Substitutions in a minibinder against a HicB family antitoxin

The target is a type II toxin-antitoxin system HicB family antitoxin from Bacteroidota.

Target sequence: MEKIKVIVEKTGTGYSAYNNSYPGVVSAARSWDELKRQYDEAIELHFEGMAEEGENIPENYKLEFVLDLEQFFDFYDIFNVSALAGRIGMNPTQLHQYKDGHKQPSEKTSLKILNGIHTLAEDLLSVR

Starting binder sequence: MKKSPRIVRLLTQIYHISKRYLDFAASGDDDPEDVEAFARAFERLIESLKKEFKEGDSEIDDEVLEAIESLMELFERLQ

All structures and binding effects described here are computed predictions, not measurements.

1. I need a binder at least as good as the reference, meaning the best design so far, here the starting one. Does A37P+S48Y clear that bar? Yes, it is predicted to surpass it by far. On binder helix 2, A37 lies against target Y15, whereas proline meets target G14, A29 and R30. S48 only grazes target P23 and G24, while tyrosine rests against them. Both rings plausibly fill space that smaller side chains leave open, though their contributions cannot be separated. This variant becomes the reference.

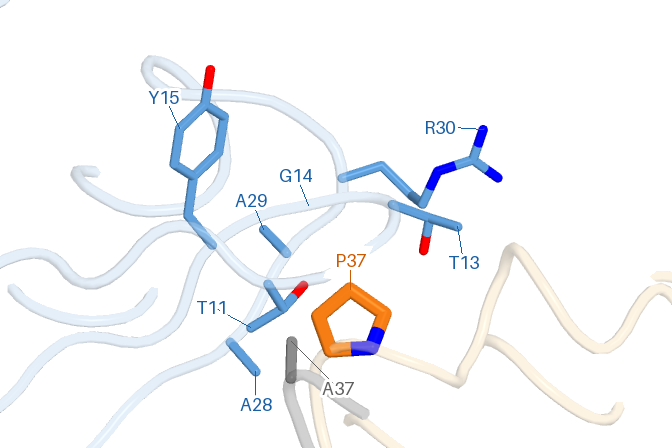
A37P near target Y15, A29 and R30, with the old side chain gray, the new one orange and target residues blue. The close-ups each come from a single predicted structure, whose polar contacts are dashed; the text follows the consensus of the predictions, so the two can differ.

2. If we make R9I+E33W, do we lose affinity? Yes, predicted affinity falls sharply. On binder helix 1, R9 lies along target G49 and M50 and forms a salt bridge with target E55; isoleucine keeps only the glycine contact. On helix 2, E33 has backbone hydrogen bonds to target T13 and R30 and a salt bridge with the latter, while tryptophan finds no lasting partner. Losing these charge pairs probably contributes, and the reference stays.

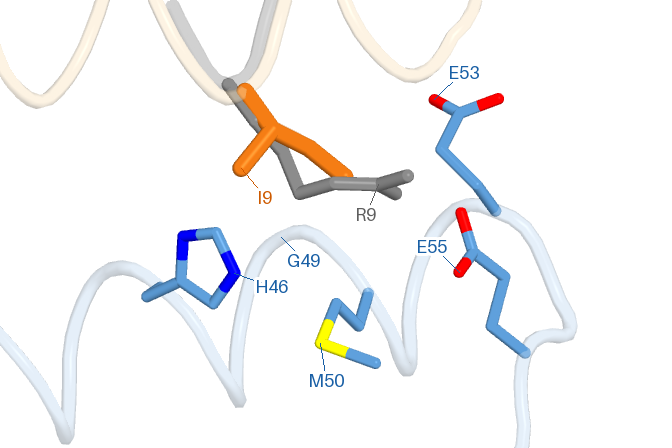
R9I beside target G49, M50 and E55.

3. Does the H16W+D34A variant bind the target more tightly than the reference? Yes, it is predicted to bind more tightly. H16, on binder helix 1, hydrogen-bonds to target E41 and touches target A42 and L45. Tryptophan, a larger ring that also donates a hydrogen bond, keeps all this and reaches target S27 and Q38. On helix 2, D34A gives up a salt bridge with target R30, a loss the broader packing may outweigh. Both substitutions join the reference.

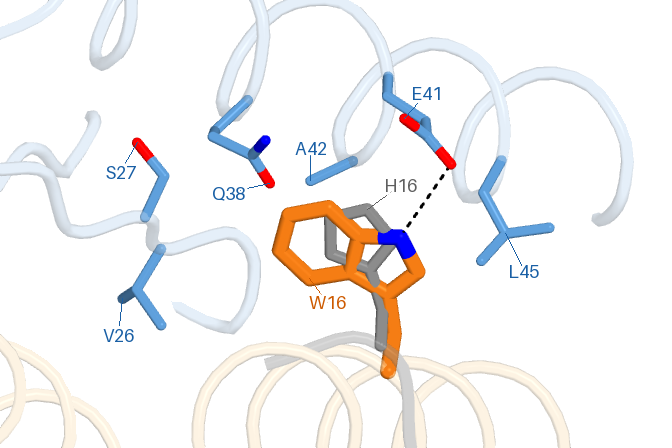
H16W among target S27, Q38, E41, A42 and L45.

4. Assume F38M+R44E is introduced. Is binding predicted to drop? Yes, steeply. On binder helix 2, F38 rests on target A28, while R44 forms a salt bridge with target E9 and a hydrogen bond with target Y18. The variant cannot be placed reliably on the target, so its contacts are unknown, but a glutamate facing target E9 would likely be repelled. Neither substitution is kept.

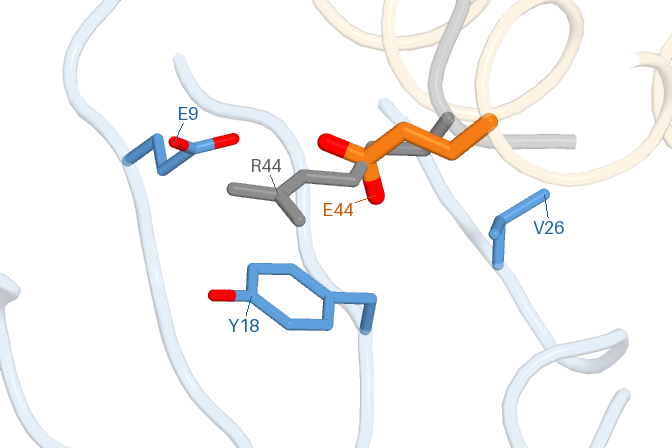
R44E laid onto the reference pose, near target E9, Y18 and V26.

5. Does E36A+F53V strengthen or weaken the complex? It weakens the modelled complex. E36, on binder helix 2, hydrogen-bonds to the target loop of T11, G12 and T13, backbone included. Alanine has no polar side chain and only brushes that loop. Binder position 53, in a loop, makes no lasting target contact with either residue. The lost hydrogen bonds are the likelier cause, although an effect on the binder's fold is possible. The reference stands.

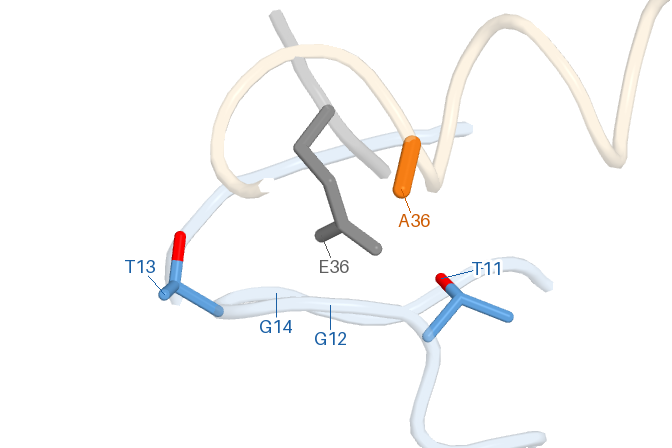
E36A beside target T11, G12 and T13.

6. I need to at least match the reference. Does Q13L+E36S manage that? No, it is predicted to fall short. Q13, on binder helix 1, touches target G24 and V25 and hydrogen-bonds to the backbone of target A42. Leucine keeps the packing and adds target H46, but cannot make that bond. Serine at binder position 36 seems too short to grip the target's threonine loop, echoing step 5. The pair is dropped.

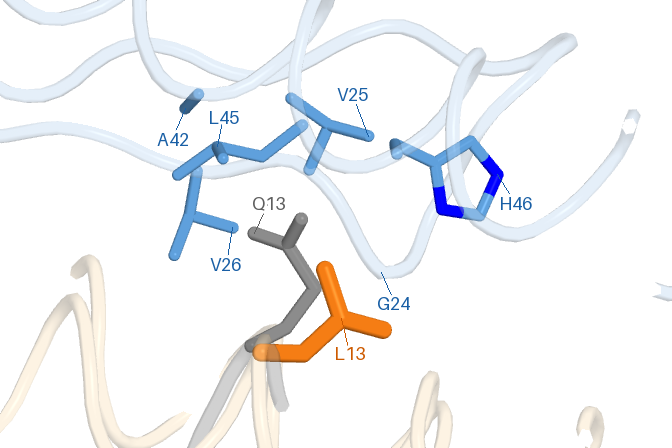
Q13L among target G24, V25, A42 and H46.

7. If we make P5S+F38L, do we lose affinity? Yes, computed affinity falls a long way. Serine, early in binder helix 1, still touches target E53, and leucine still touches target A28, so the local contacts do not explain the loss. Elsewhere, binder W16 loses its hydrogen bond to target E41, and binder W16 and I17 both leave target S27, suggesting a shifted fit. The reference is unchanged.

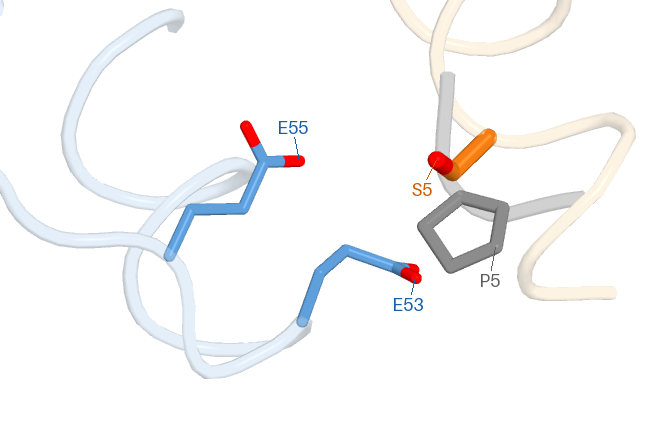
P5S near target E53 and E55.

8. Does the R9E+E33I variant bind more tightly than the reference? No, predicted binding is far weaker. In the reference, binder R9 pairs with target E55 and binder E33 lies against target T13. No dependable arrangement emerges for the variant. A plausible reason is that R9E brings a negative charge toward target E53 and E55, though E33I may contribute. Neither carries forward.

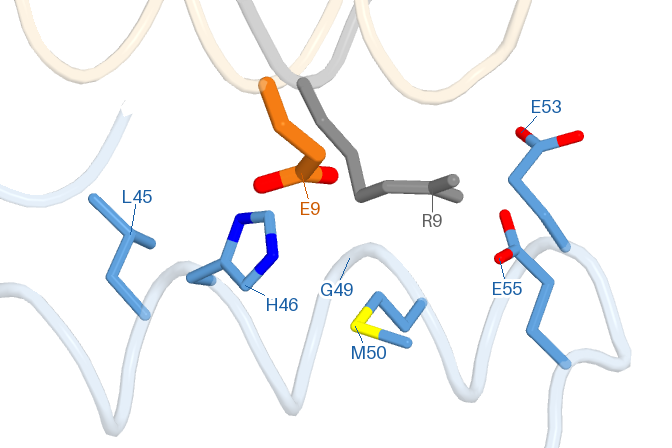
R9E with target H46, M50, E53 and E55.

9. Assume W16M+R44K is introduced. Is binding predicted to drop? Yes, it is. Methionine keeps target A42 and L45 but loses target S27, Q38 and E41, hydrogen bond included. Lysine preserves the salt bridge with target E9 and still touches target Y18, but no longer hydrogen-bonds to it. Preserving hydrophobicity and charge is apparently not enough here, and the reference remains.

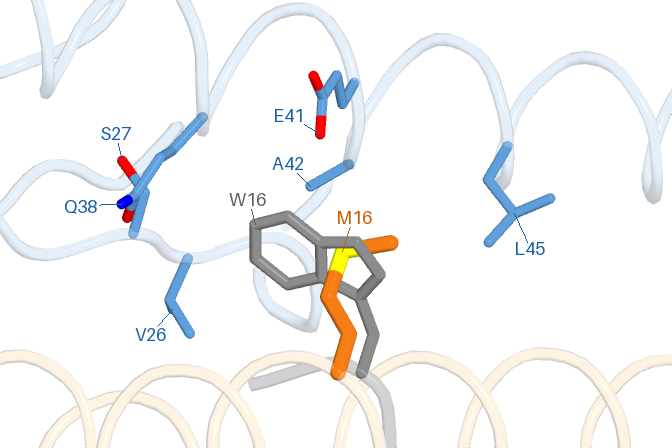
W16M among target S27, Q38, E41, A42 and L45.

10. Does F38L+A41K strengthen or weaken the complex? It is predicted to weaken it greatly. On binder helix 2, F38 and A41 sit against target A28 and V26 respectively. The variant has no trustworthy bound structure, but a long, charged lysine probably fits poorly where alanine meets valine. F38L also features in the loss at step 7, so lysine cannot take all the blame. Both are set aside.

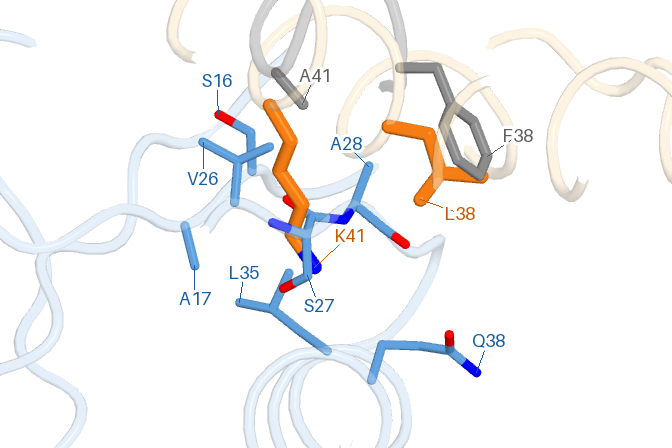
F38L+A41K laid onto the reference pose, near target V26, S27 and A28.

11. I need a binder no weaker than the reference. Does R20K+L45E qualify? No, it falls far short in the prediction. R20, on binder helix 1, only skims target Q38 and E41, while L45, on helix 2, covers target G24 and V26. How the variant would sit is uncertain. Burying a carboxylate on that nonpolar patch looks more costly than exchanging one positive residue for another. The reference holds.

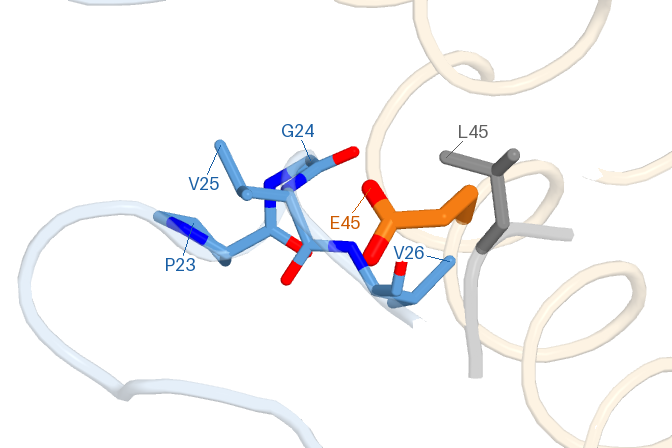
L45E laid onto the reference pose, near target G24 and V26.

12. If we make Q13N+F38W, do we lose affinity? Yes, a large loss is predicted. The shorter asparagine hydrogen-bonds to target H46 and the backbone of target G24, instead of the backbone of target A42. Tryptophan meets target A28 as phenylalanine does, gaining no partner for its bulk. Binder W16 also loses its bond to target E41, so the changed sizes may disturb the surrounding fit. Neither substitution is adopted.

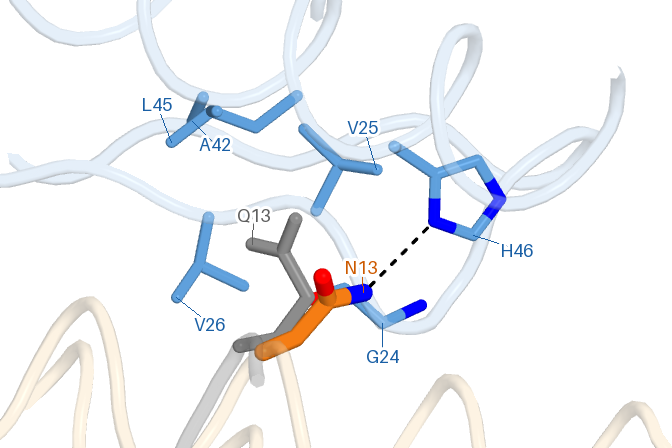
Q13N among target G24, A42 and H46.

13. Does the R9E+R20H variant bind more tightly than the reference? No, modelled binding is much weaker. Glutamate hydrogen-bonds to target H46, giving up arginine's contacts with target G49, M50 and E55. Histidine settles against target Q38, while binder W16 loses that residue, target S27 and its bond to target E41. As in step 8, charge reversal is a likely contributor but is not tested alone. The reference stays.

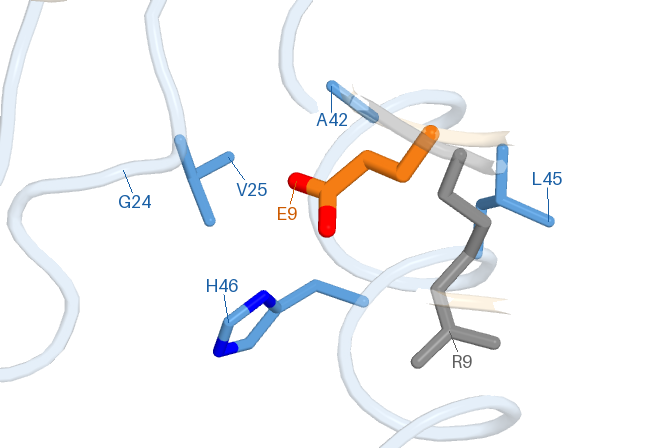
R9E near target L45 and H46, with the old binder laid onto the new pose.

14. Assume R9K+A34G is introduced. Is binding predicted to drop? Yes, it is expected to decline. Lysine keeps the positive charge but holds no persistent target contact, suggesting that arginine's reach and broad charged tip matter. Glycine, like alanine, hardly meets target R30, and its flexibility may loosen binder helix 2. The pair is not retained.

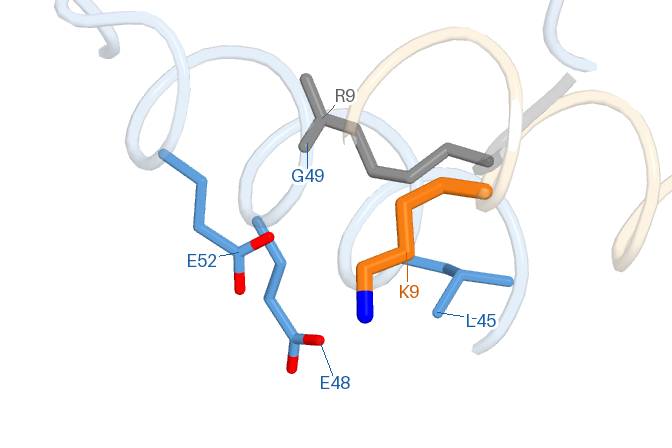
R9K near target E48, G49 and E52, with the old binder laid onto the new pose.

15. Does W16D+E33L strengthen or weaken the complex? It greatly weakens the predicted complex. Of tryptophan's partners, aspartate keeps only target L45, and it brings a negative charge near target E41. Leucine preserves both the packing and the backbone hydrogen bond with target T13, which points to W16D as the likelier cause. The reference is kept.

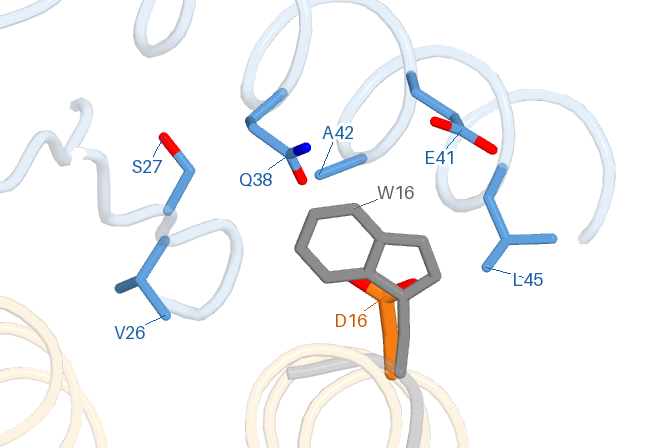
W16D among target Q38, E41, A42 and L45.

16. I need a binder that at least equals the reference. Does T12Y+R20L reach that level? No, it is computed to fall far below. At position 12 of binder helix 1, neither residue engages the target consistently. Leucine gains contact with target Q38 but removes a positive charge near target E41, to which binder W16 no longer hydrogen-bonds. These modest changes do not fully explain so large a loss. Both substitutions are discarded.

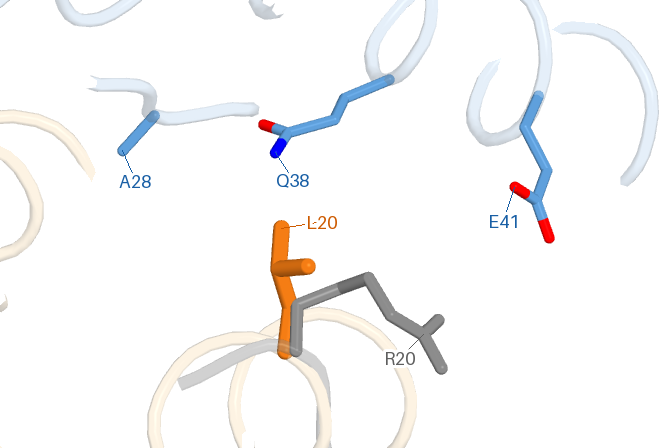
R20L near target A28, Q38 and E41.

17. If we make E36N+R40E, do we lose affinity? Yes, expected affinity drops heavily. In the reference, binder E36 grips the target's threonine loop, and R40, a turn along helix 2, touches target S16 and forms a salt bridge with target E9. The variant's placement is unreliable, but asparagine may be too short for the loop, and glutamate would likely turn attraction into repulsion. The reference stands.

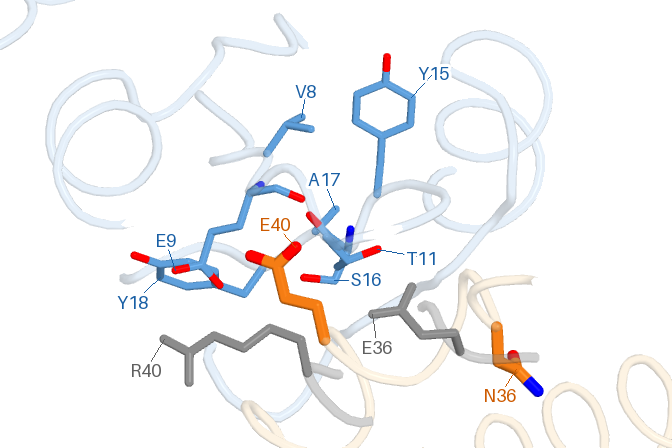
E36N+R40E laid onto the reference pose, near target E9, T11 and S16.

18. Does the A41N+R44I variant bind more tightly than the reference? No, it is predicted to bind far more weakly. With no credible model of this complex, the explanation rests on the old contacts. Asparagine puts a larger, polar group where alanine meets target V26, and isoleucine cannot reproduce arginine's bonds with target E9 and Y18. Either could be responsible, and neither is kept.

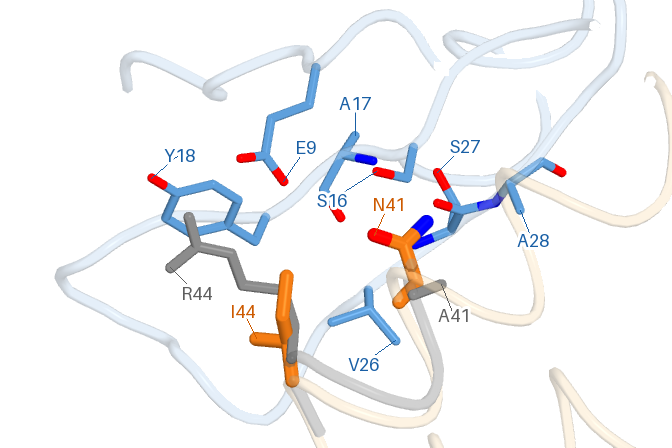
A41N+R44I laid onto the reference pose, near target E9, Y18 and V26.

19. Assume I17H+R44Y is introduced. Is binding predicted to drop? Yes, by a wide margin. I17, on binder helix 1, lies against target V26 and S27; histidine hydrogen-bonds to the valine's backbone but leaves the serine. Tyrosine hydrogen-bonds to target E9 and S16 and touches target Y18 and V26, yet forfeits the salt bridge. Binder W16 also loses its bond to target E41. The new contacts apparently fail to repay these losses, so the reference remains.

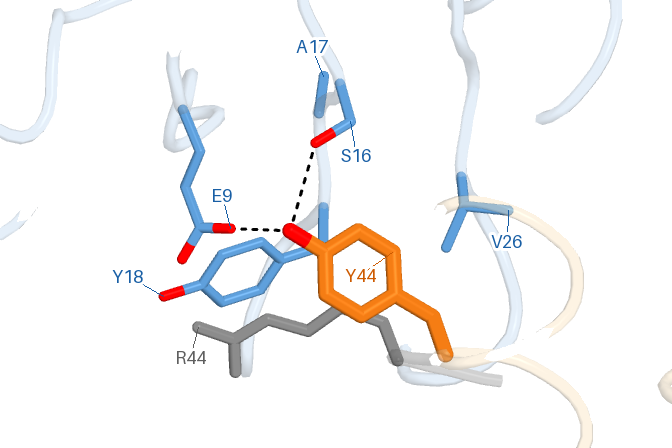
R44Y among target E9, S16, Y18 and V26.

The best design overall comes from step 3 and carries H16W+D34A+A37P+S48Y. It is predicted to bind far better than the starting design, with a confidently modelled interface.

Final binder sequence: MKKSPRIVRLLTQIYWISKRYLDFAASGDDDPEAVEPFARAFERLIEYLKKEFKEGDSEIDDEVLEAIESLMELFERLQ

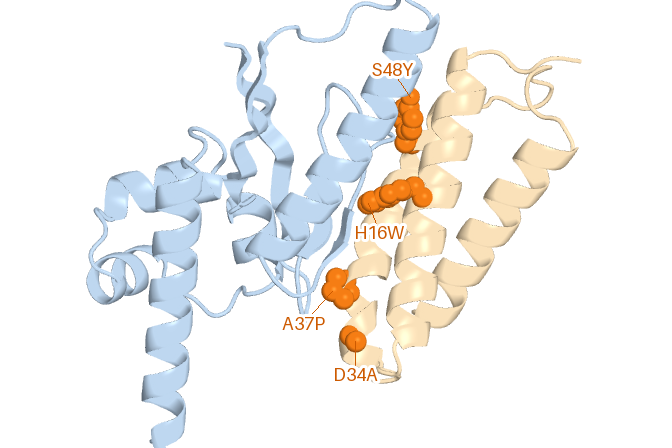
The whole final complex, with the target pale blue, the binder pale orange and side chains that differ from the start as orange spheres.

What does this target want from a binder? Because substitutions come in pairs, each position's role is an inference. On binder helix 1, the predictions favor arginine at 9 to reach target E55, glutamine at 13 to bond with the backbone of target A42, and tryptophan at 16 to span target S27 and the helix around target E41. Isoleucine at 17 adds nonpolar contact with target V26.

On binder helix 2, they favor glutamate at 36 for the target's threonine loop, proline at 37 against target G14, A29 and R30, and arginines at 40 and 44 facing target E9. Phenylalanine at 38, a small alanine at 41, leucine at 45 and tyrosine at 48 cover the largely nonpolar stretch from target P23 to A28.

The predictions disfavor acidic residues at binder positions 9, 16, 40 and 44, all near target glutamates, as well as polar or charged groups against target V26 and shorter side chains at 36. Even variants with conservative exchanges, such as lysine for arginine, lose predicted affinity, so reach and shape appear to matter alongside charge.